Fitting an antibody to an Escherichia coli regulatory protein

The site on this adhesin biosynthesis transcription regulatory family protein posed a problem of mixed chemistry. Its helices and loops set histidines, opposite charges and hydrophobic side chains close together, and a binder had to cover them without leaving buried polar groups unpaired.

Target sequence: MVYNEIKTLPWDYYDRAGSMSHEHFMFLISLSAINSKKVIHALEGYFVHGLSRKEICMQYDISQGYLSISLRKIKKVNHAISNLVHFYIKASCKDVDNLT

Starting antibody Fv: VH: DVQLQESGPSLVKPSQTLSLTCSVTGDSVGARTWSWIRKFPGNRLEYMGYVRSNGSAIYNPSLKSRISITRDTSKNQYYLDLNSVTTEDTATYYCANGVLRYWGQGTLVTVSA VL: DIVLTQSPATLSVTPGNSVSLSCRASQSVDPVLHWYQQKSHESPRLLIKAASKRLSGIPSRFSGSGSGTDFTLSINSVETEDFGMYFCQQFFSQLWTFGGGTKLEIK

Here is the predicted structure of the unmutated complex.
Amino acid sequence: MVYNEIKTLPWDYYDRAGSMSHEHFMFLISLSAINSKKVIHALEGYFVHGLSRKEICMQYDISQGYLSISLRKIKKVNHAISNLVHFYIKASCKDVDNLT
Amino acid sequence: DVQLQESGPSLVKPSQTLSLTCSVTGDSVGARTWSWIRKFPGNRLEYMGYVRSNGSAIYNPSLKSRISITRDTSKNQYYLDLNSVTTEDTATYYCANGVLRYWGQGTLVTVSA
Amino acid sequence: DIVLTQSPATLSVTPGNSVSLSCRASQSVDPVLHWYQQKSHESPRLLIKAASKRLSGIPSRFSGSGSGTDFTLSINSVETEDFGMYFCQQFFSQLWTFGGGTKLEIK
Repeated sequence: MVYNEIKTLPWDYYDRAGSMSHEHFMFLISLSAINSKKVIHALEGYFVHGLSRKEICMQYDISQGYLSISLRKIKKVNHAISNLVHFYIKASCKDVDNLT
Repeated sequence: DVQLQESGPSLVKPSQTLSLTCSVTGDSVGARTWSWIRKFPGNRLEYMGYVRSNGSAIYNPSLKSRISITRDTSKNQYYLDLNSVTTEDTATYYCANGVLRYWGQGTLVTVSA
Repeated sequence: DIVLTQSPATLSVTPGNSVSLSCRASQSVDPVLHWYQQKSHESPRLLIKAASKRLSGIPSRFSGSGSGTDFTLSINSVETEDFGMYFCQQFFSQLWTFGGGTKLEIK
């Protein structure tokens, strides 16, 4: 008997604005080299609050280029974690009926 | 330019649901985060919550389960529903964009028996 | 929740004099502290973003300063059009909050 597998999201789901919970985002920050409070709050505006890149640049006084680099850093951390999940999560073992 | 306009009743009875509409022009409701704010008769402002581009909403915990913020992308509108109102919910209600740069004119809602 | 405490609650001033309005945060909100003006019968208007960055079109008599938990909005040579409410606001935490406001009125 094969048990249900954990559903996976598209690989780029969390690349989108407003896609993350605050907790998810803060875990990714903690795994990054990003230490600037201004940059962290700008990224939260994108990933958690769903603000546009233009709104974030105005709100937090950050350049488009710097924001793009910073967004890419978080996306890379998240994608790396996504690729490691199978090392830490065992799918439910399958009970196989041998009826032959 | 982004423009926002609140509409709805100016008078609501206690225990009823306060329902407001924000009509947006100059931007897409489905593409952005949109906010509701209110100002009480003492000039105190309260951020009520917002709806994100994916349709999910985040609410001020002080409003608990009384509040609902929703949207209709085909009408380019988003909505506020506040249940079980009391006279303490009498306020001017504003819609605004996610960064609170563009605000509606505000609409006074009085909760009275 | 981050609490923003504004003082004084009311500030009476003769036009031409300078004033300072205080906003104190219960924890650091640096630098995502904004200042709004609301005149009678108008919607709030953003004056200062990120503690000190004046928006385009805002008169130079308005300036913001401070960091961490202590922030100040200064108005040099107050004009009659400046009377009204002033609010600080933070975008730092998950729940965005406003200060209680300072009413600037004619003496």

All structures and outcomes here, including any effect on binding, were inferred by computation and not observed experimentally. Numbering is sequential along each chain, and each round modified the incumbent, the best design up to that point.

Round 1 tried heavy-chain Arg32Tyr + Arg52Tyr. Arg32 had no steady contact, whereas Arg52 lay against target Gly18 and His49 and hydrogen-bonded to the backbone of Met20 and Val48. The variant scored far below the incumbent and had no reliable pose. A rigid ring at 52 may have been unable to reach those backbone groups.

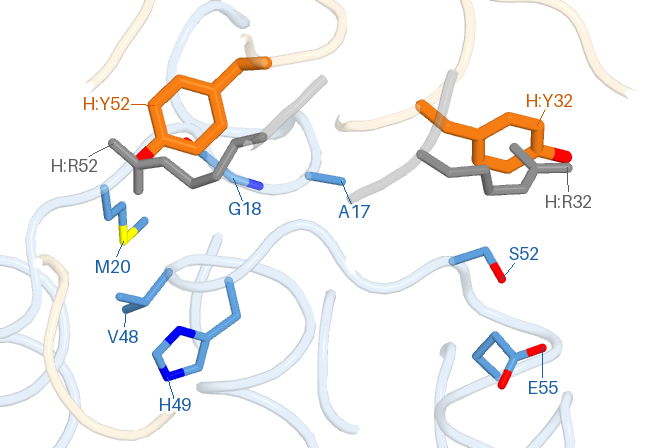
Heavy-chain Arg52Tyr + Arg32Tyr near target Gly18, Val48 and His49, with old side chains gray, new ones orange and target residues blue. Each close-up shows one of several predicted models, with close polar atoms joined by dashes; the description keeps to bonds found in a majority of the models.

Round 2 paired heavy-chain Arg32Tyr with light-chain Phe91His, replacing the idle arginine and a ring that rested on target Gln59. It underperformed badly in silico, and its placement was uncertain. Histidine may have been too polar, although the replacement shared with round 1 was also suspect.

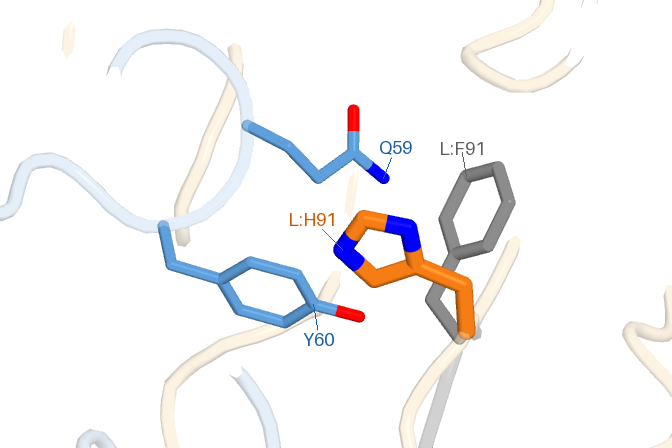
Light-chain Phe91His laid onto the earlier pose, beside target Gln59 and Tyr60.

In round 3 came heavy-chain Tyr50Lys + light-chain Ser28Gly. Tyr50 packed against target His49 and hydrogen-bonded to it, while Ser28 had no lasting contact. The pair was predicted to be harmless but was not adopted. Lysine lost the packing and kept a hydrogen bond, perhaps the more important role.

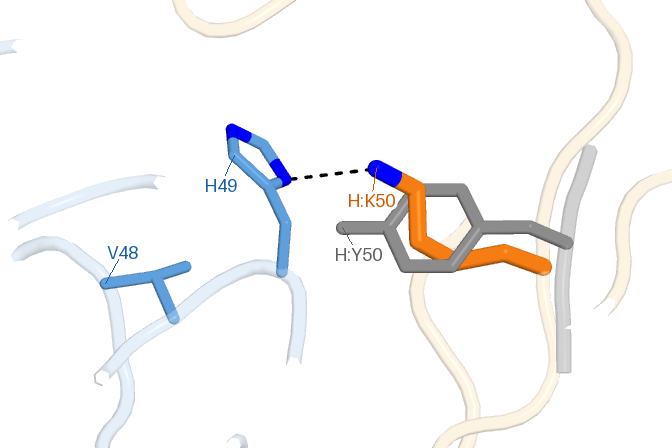
Heavy-chain Tyr50Lys beside target Val48 and His49.

Round 4 tested heavy-chain Arg32Lys + light-chain Phe92Trp. Of the old residues, only Phe92 engaged the target, touching His41 and bonding to it through its own backbone. The variant scored level with the incumbent, which stayed. Tryptophan reached target Lys37 as well as His41, but the hydrogen bond disappeared, as did the contact of light-chain His34 with target Gln59. Gains and losses apparently cancelled.

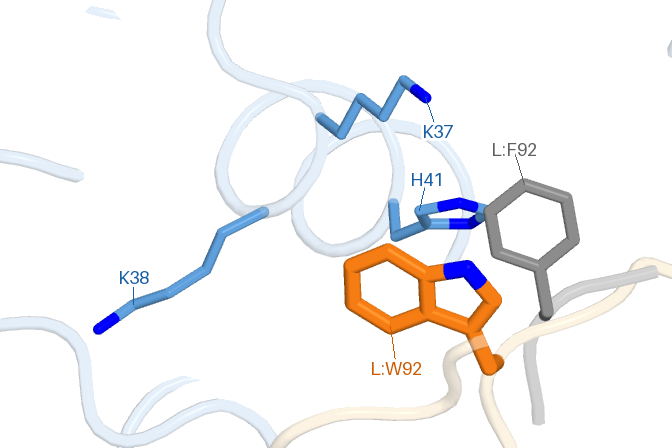
Light-chain Phe92Trp near target Lys37, Lys38 and His41.

Round 5 combined heavy-chain Arg52Lys, at the residue gripping the target backbone at Met20 and Val48, with light-chain Val32Leu, which faced target Tyr60. The score hardly moved, and neither was kept. Lysine bonded to the backbone of Gly18 and Val48 but left His49, possibly offsetting leucine's added reach to His41.

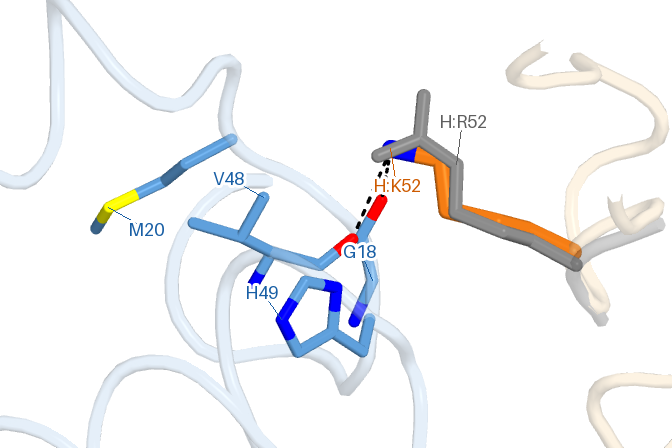
Heavy-chain Arg52Lys with target Gly18, Met20, Val48 and His49.

Round 6 tried heavy-chain Ser53Leu + light-chain Val32Leu. The serine only grazed target Ala17, and the valine touched Tyr60. This variant outperformed the incumbent in silico and succeeded it. Leu53 packed against target Ala17 and Ser52 and made a backbone-to-backbone hydrogen bond with Gly50, while Leu32 spanned His41 and Tyr60. Given round 5, the added coverage at 53 was the likelier cause. The pose also shifted: heavy-chain Thr33 lost its bonds to the target backbone, and heavy-chain Arg32 settled against target Glu55 and the like-charged Lys54.

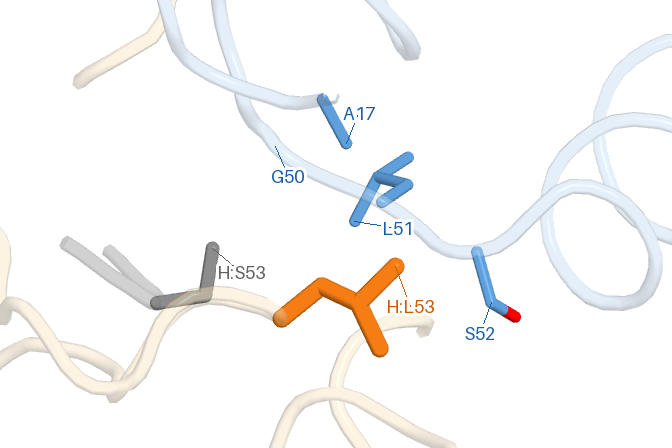
Heavy-chain Ser53Leu with target Ala17, Gly50 and Ser52.

Round 7 introduced heavy-chain Gly98Tyr + light-chain Phe91His. The glycine brushed target Glu55, and the phenylalanine now lay on Gln59 and Tyr60. The result was far inferior by the score, with no dependable pose. Crowding at 98 or polarity at 91 could have been responsible.

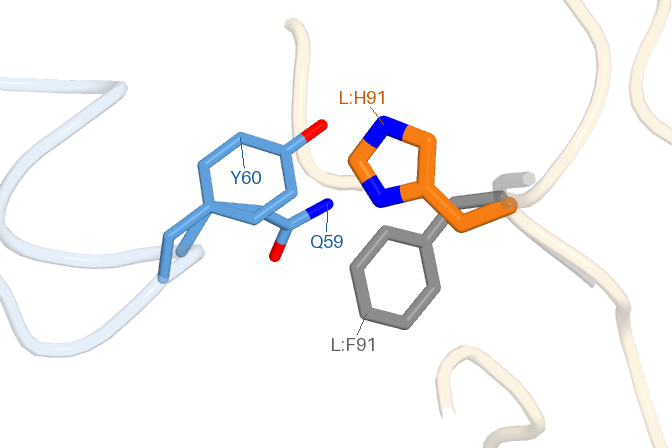
Light-chain Phe91His laid onto the earlier pose, near target Gln59 and Tyr60.

Heavy-chain Ala31Leu + Asn54Asp followed in round 8. Ala31 skimmed target Ser52, and Asn54 skimmed Ala17 and Gly18. The pair was predicted to be very harmful and could not be placed with confidence. Such faint contacts explained little, though extra bulk or an unpaired charge might have interfered.

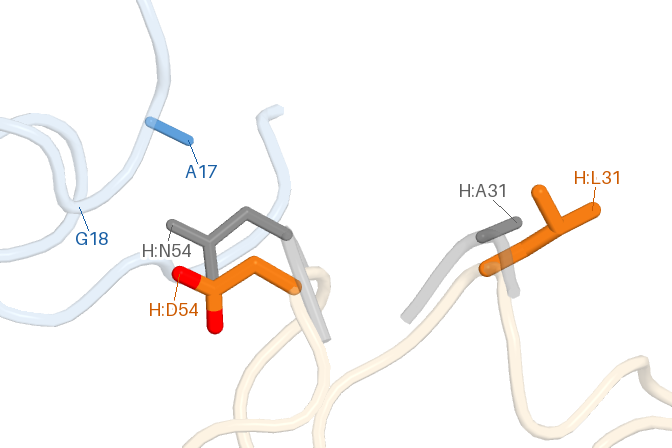
Heavy-chain Asn54Asp + Ala31Leu near target Ala17 and Gly18.

Round 9 made heavy-chain Thr33Tyr + light-chain Phe91Val. Thr33 sat against target Leu51 and Glu55, bonding to the latter through both side chain and backbone, and Phe91 covered Gln59 and Tyr60. The variant scored far below the incumbent and yielded no convincing complex. Tyrosine may have overfilled one space, or valine underfilled the other.

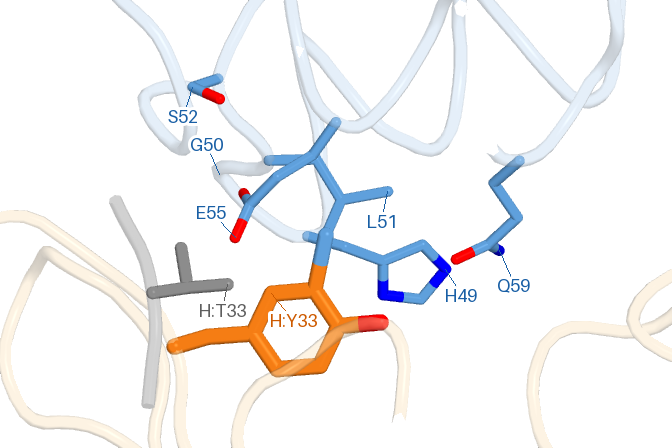
Heavy-chain Thr33Tyr near target Leu51 and Glu55.

Round 10 took heavy-chain Thr33Ala + Arg52Lys. Thr33 held target Leu51 and Glu55, while Arg52 bonded to the backbone of Gly18 and Val48 and lay across His49 and Gly50. The design underperformed in silico. Lysine preserved those contacts, but alanine kept only the backbone bond to Glu55, and light-chain Lys49 lost its salt bridge to target Asp61. These losses probably outweighed small gains elsewhere.

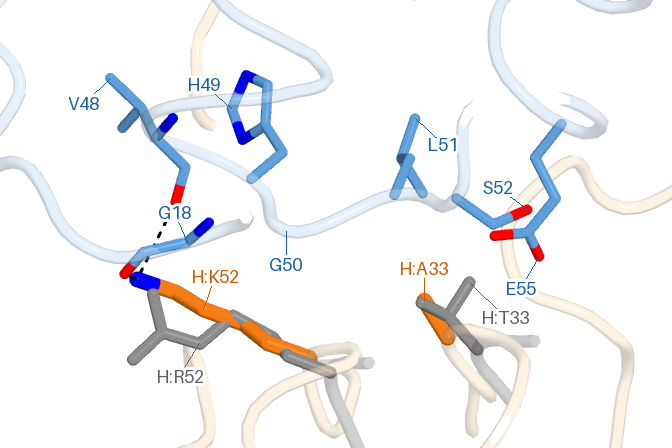
Heavy-chain Arg52Lys + Thr33Ala with target Val48, His49, Leu51 and Glu55.

In round 11, heavy-chain Tyr50Leu + Gly98Lys replaced the ring that touched target His49 and bonded to its backbone, and the glycine beside Glu55. It was much inferior by the score, and no trustworthy pose emerged. Leucine's side chain could not hydrogen-bond, and lysine may have lacked room despite its complementary charge.

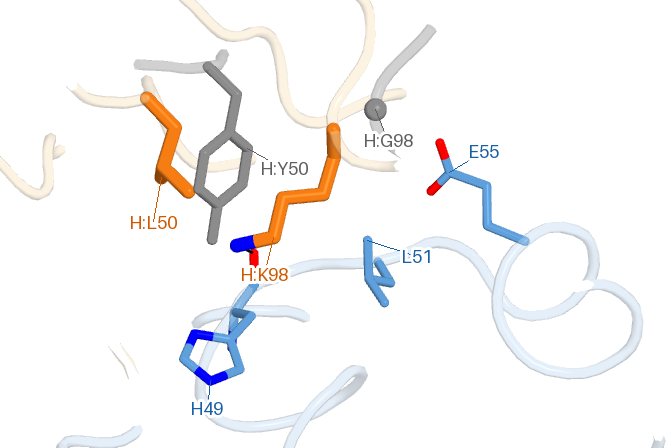
Heavy-chain Gly98Lys + Tyr50Leu near target His49, Leu51 and Glu55.

Round 12 brought together heavy-chain Arg32Tyr + Arg52Lys. Arg32 pressed against target Lys54 and Glu55, and Arg52 still bridged the backbone of Gly18 and Val48. The pair scored above the incumbent and was carried forward. Tyrosine kept the packing without the positive charge, and lysine retained the Val48 bond. Heavy-chain Asp27 gained a salt bridge to target Lys54, and heavy-chain Ala31 and Asn97 gained hydrogen bonds to target Ser52 and Glu55. Relief of repulsion was a plausible reason. In rounds 1 and 2, the same tyrosine had come with different partners, before position 32 met Lys54.

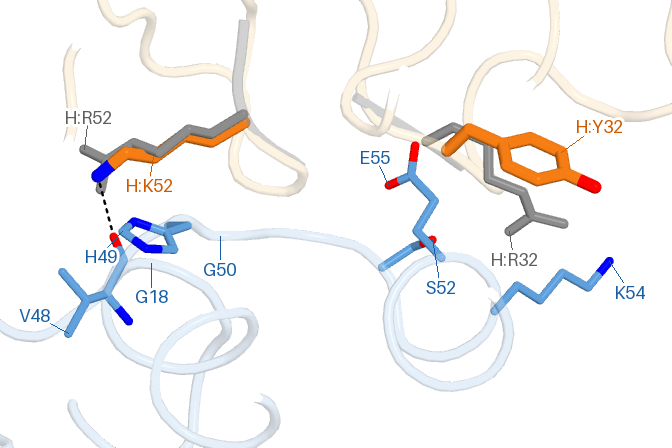
Heavy-chain Arg52Lys + Arg32Tyr with target Val48, Lys54 and Glu55.

Round 13 examined heavy-chain Tyr50Phe + light-chain Leu32Ile, at residues contacting target His49 and the His41–Tyr60 pair, respectively. It underperformed severely in silico. Both new residues kept their packing, but phenylalanine lost the bond to the His49 backbone, and new contacts elsewhere did not compensate. Rounds 3 and 11 also pointed to a hydrogen-bond donor at 50, although isoleucine's branching may have contributed.

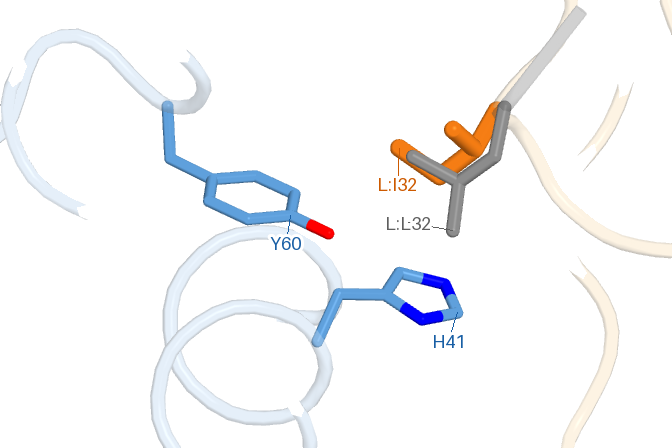
Light-chain Leu32Ile beside target His41 and Tyr60.

Round 14 tried heavy-chain Tyr32Phe + light-chain Asp30Glu. The tyrosine lay on target Lys54 and Glu55, and the aspartate just reached His41. The pair was predicted to be harmful. The contacts were unchanged and offered no explanation.

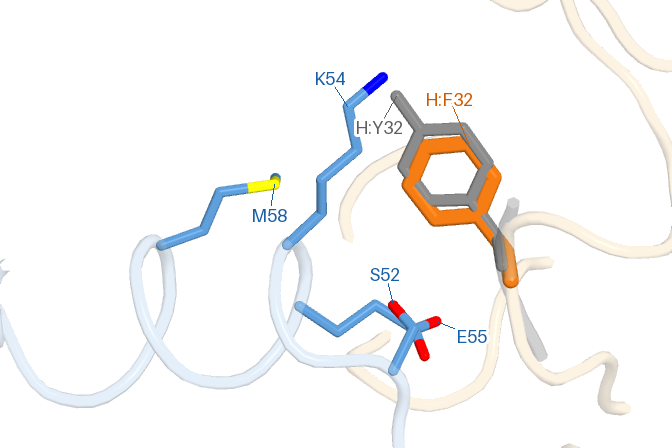
Heavy-chain Tyr32Phe beside target Lys54 and Glu55.

Round 15 joined heavy-chain Thr33Ala to light-chain Trp96Tyr. Thr33 still engaged target Leu51 and Glu55, and Trp96 rested on His49. The variant was superior by the score and became the incumbent. Tyrosine kept the packing and added a hydrogen bond to His49, while alanine retained Leu51 and the backbone bond to Glu55. Heavy-chain Asn54 and Val99 gained hydrogen bonds to target Ala17 and Glu55, though light-chain Lys53 lost its salt bridge to Asp61. Since alanine had been part of a losing pair in round 10, tyrosine seemed the likelier benefit, but neither was tested alone.

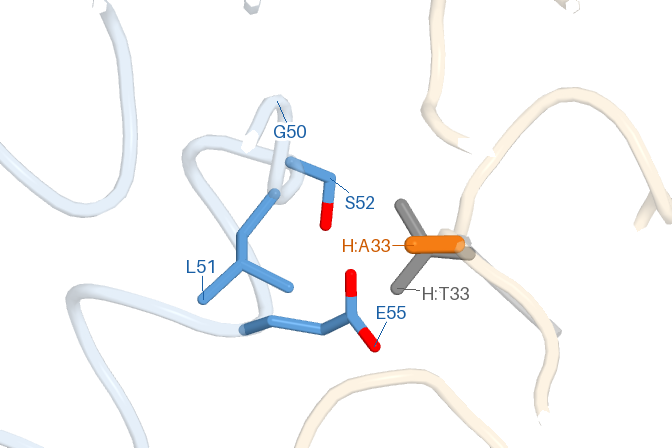
Heavy-chain Thr33Ala with target Leu51 and Glu55.

Round 16 tested heavy-chain Leu53Ile + light-chain Lys49Arg. Leu53 contacted target Ala17, Gly50 and Ser52, while Lys49 bonded to the Met58 backbone and paired with Asp61. The variant scored far below the incumbent, with no credible pose. Both replacements preserved chemical character, so shape may have been the difficulty.

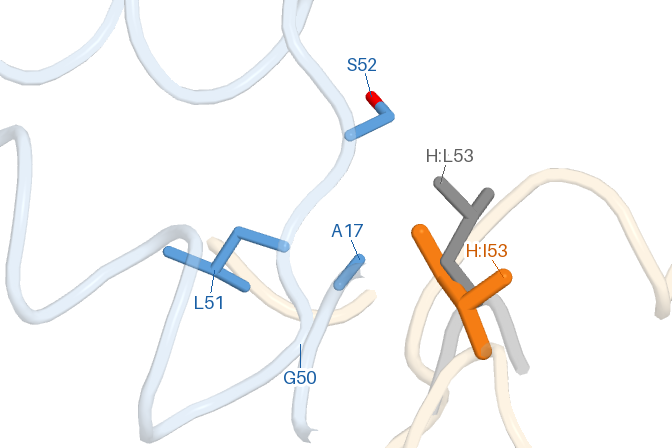
Heavy-chain Leu53Ile near target Ala17, Gly50 and Ser52.

The round 15 design was the best overall, scoring far above the start with a confidently predicted interface. It carried heavy-chain Arg32Tyr + Thr33Ala + Arg52Lys + Ser53Leu and light-chain Val32Leu + Trp96Tyr.

Final sequence: VH: DVQLQESGPSLVKPSQTLSLTCSVTGDSVGAYAWSWIRKFPGNRLEYMGYVKLNGSAIYNPSLKSRISITRDTSKNQYYLDLNSVTTEDTATYYCANGVLRYWGQGTLVTVSA VL: DIVLTQSPATLSVTPGNSVSLSCRASQSVDPLLHWYQQKSHESPRLLIKAASKRLSGIPSRFSGSGSGTDFTLSINSVETEDFGMYFCQQFFSQLYTFGGGTKLEIK

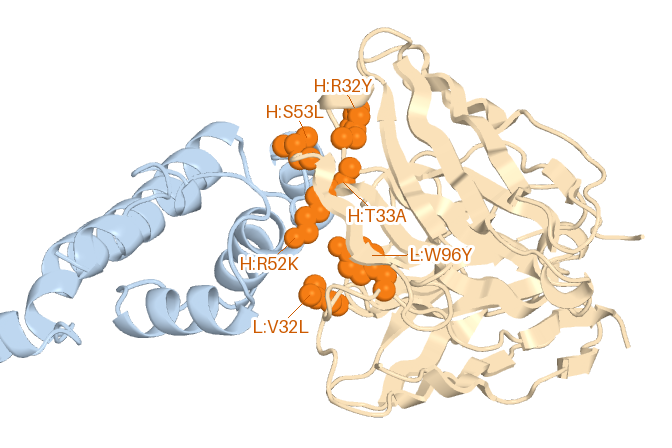
The final complex, with the target pale blue, the binder pale orange and side chains that differ from the start as orange spheres.

The predictions favored surrounding target His49 with rings that could also hydrogen-bond, namely tyrosines at heavy-chain 50 and light-chain 96. The neighboring target backbone suited a flexible donor, lysine or arginine, at heavy-chain 52, with leucine at 53 covering target Ala17 and Ser52. Target Lys54 and Glu55 were best met by a neutral tyrosine at heavy-chain 32, supported by heavy-chain Asp27 and Asn97 and by backbone bonds from heavy-chain 33, 98 and 99. On the light chain, Leu32 covered target His41 and Tyr60, and Lys49 paired with target Asp61.

With the caution that every replacement came in a pair, the predictions argued against positive charge beside target Lys54, bulk at heavy-chain 33 or 98, a ring at heavy-chain 52, loss of the donor at heavy-chain 50, isoleucine in place of either new leucine, and histidine or valine in place of light-chain Phe91.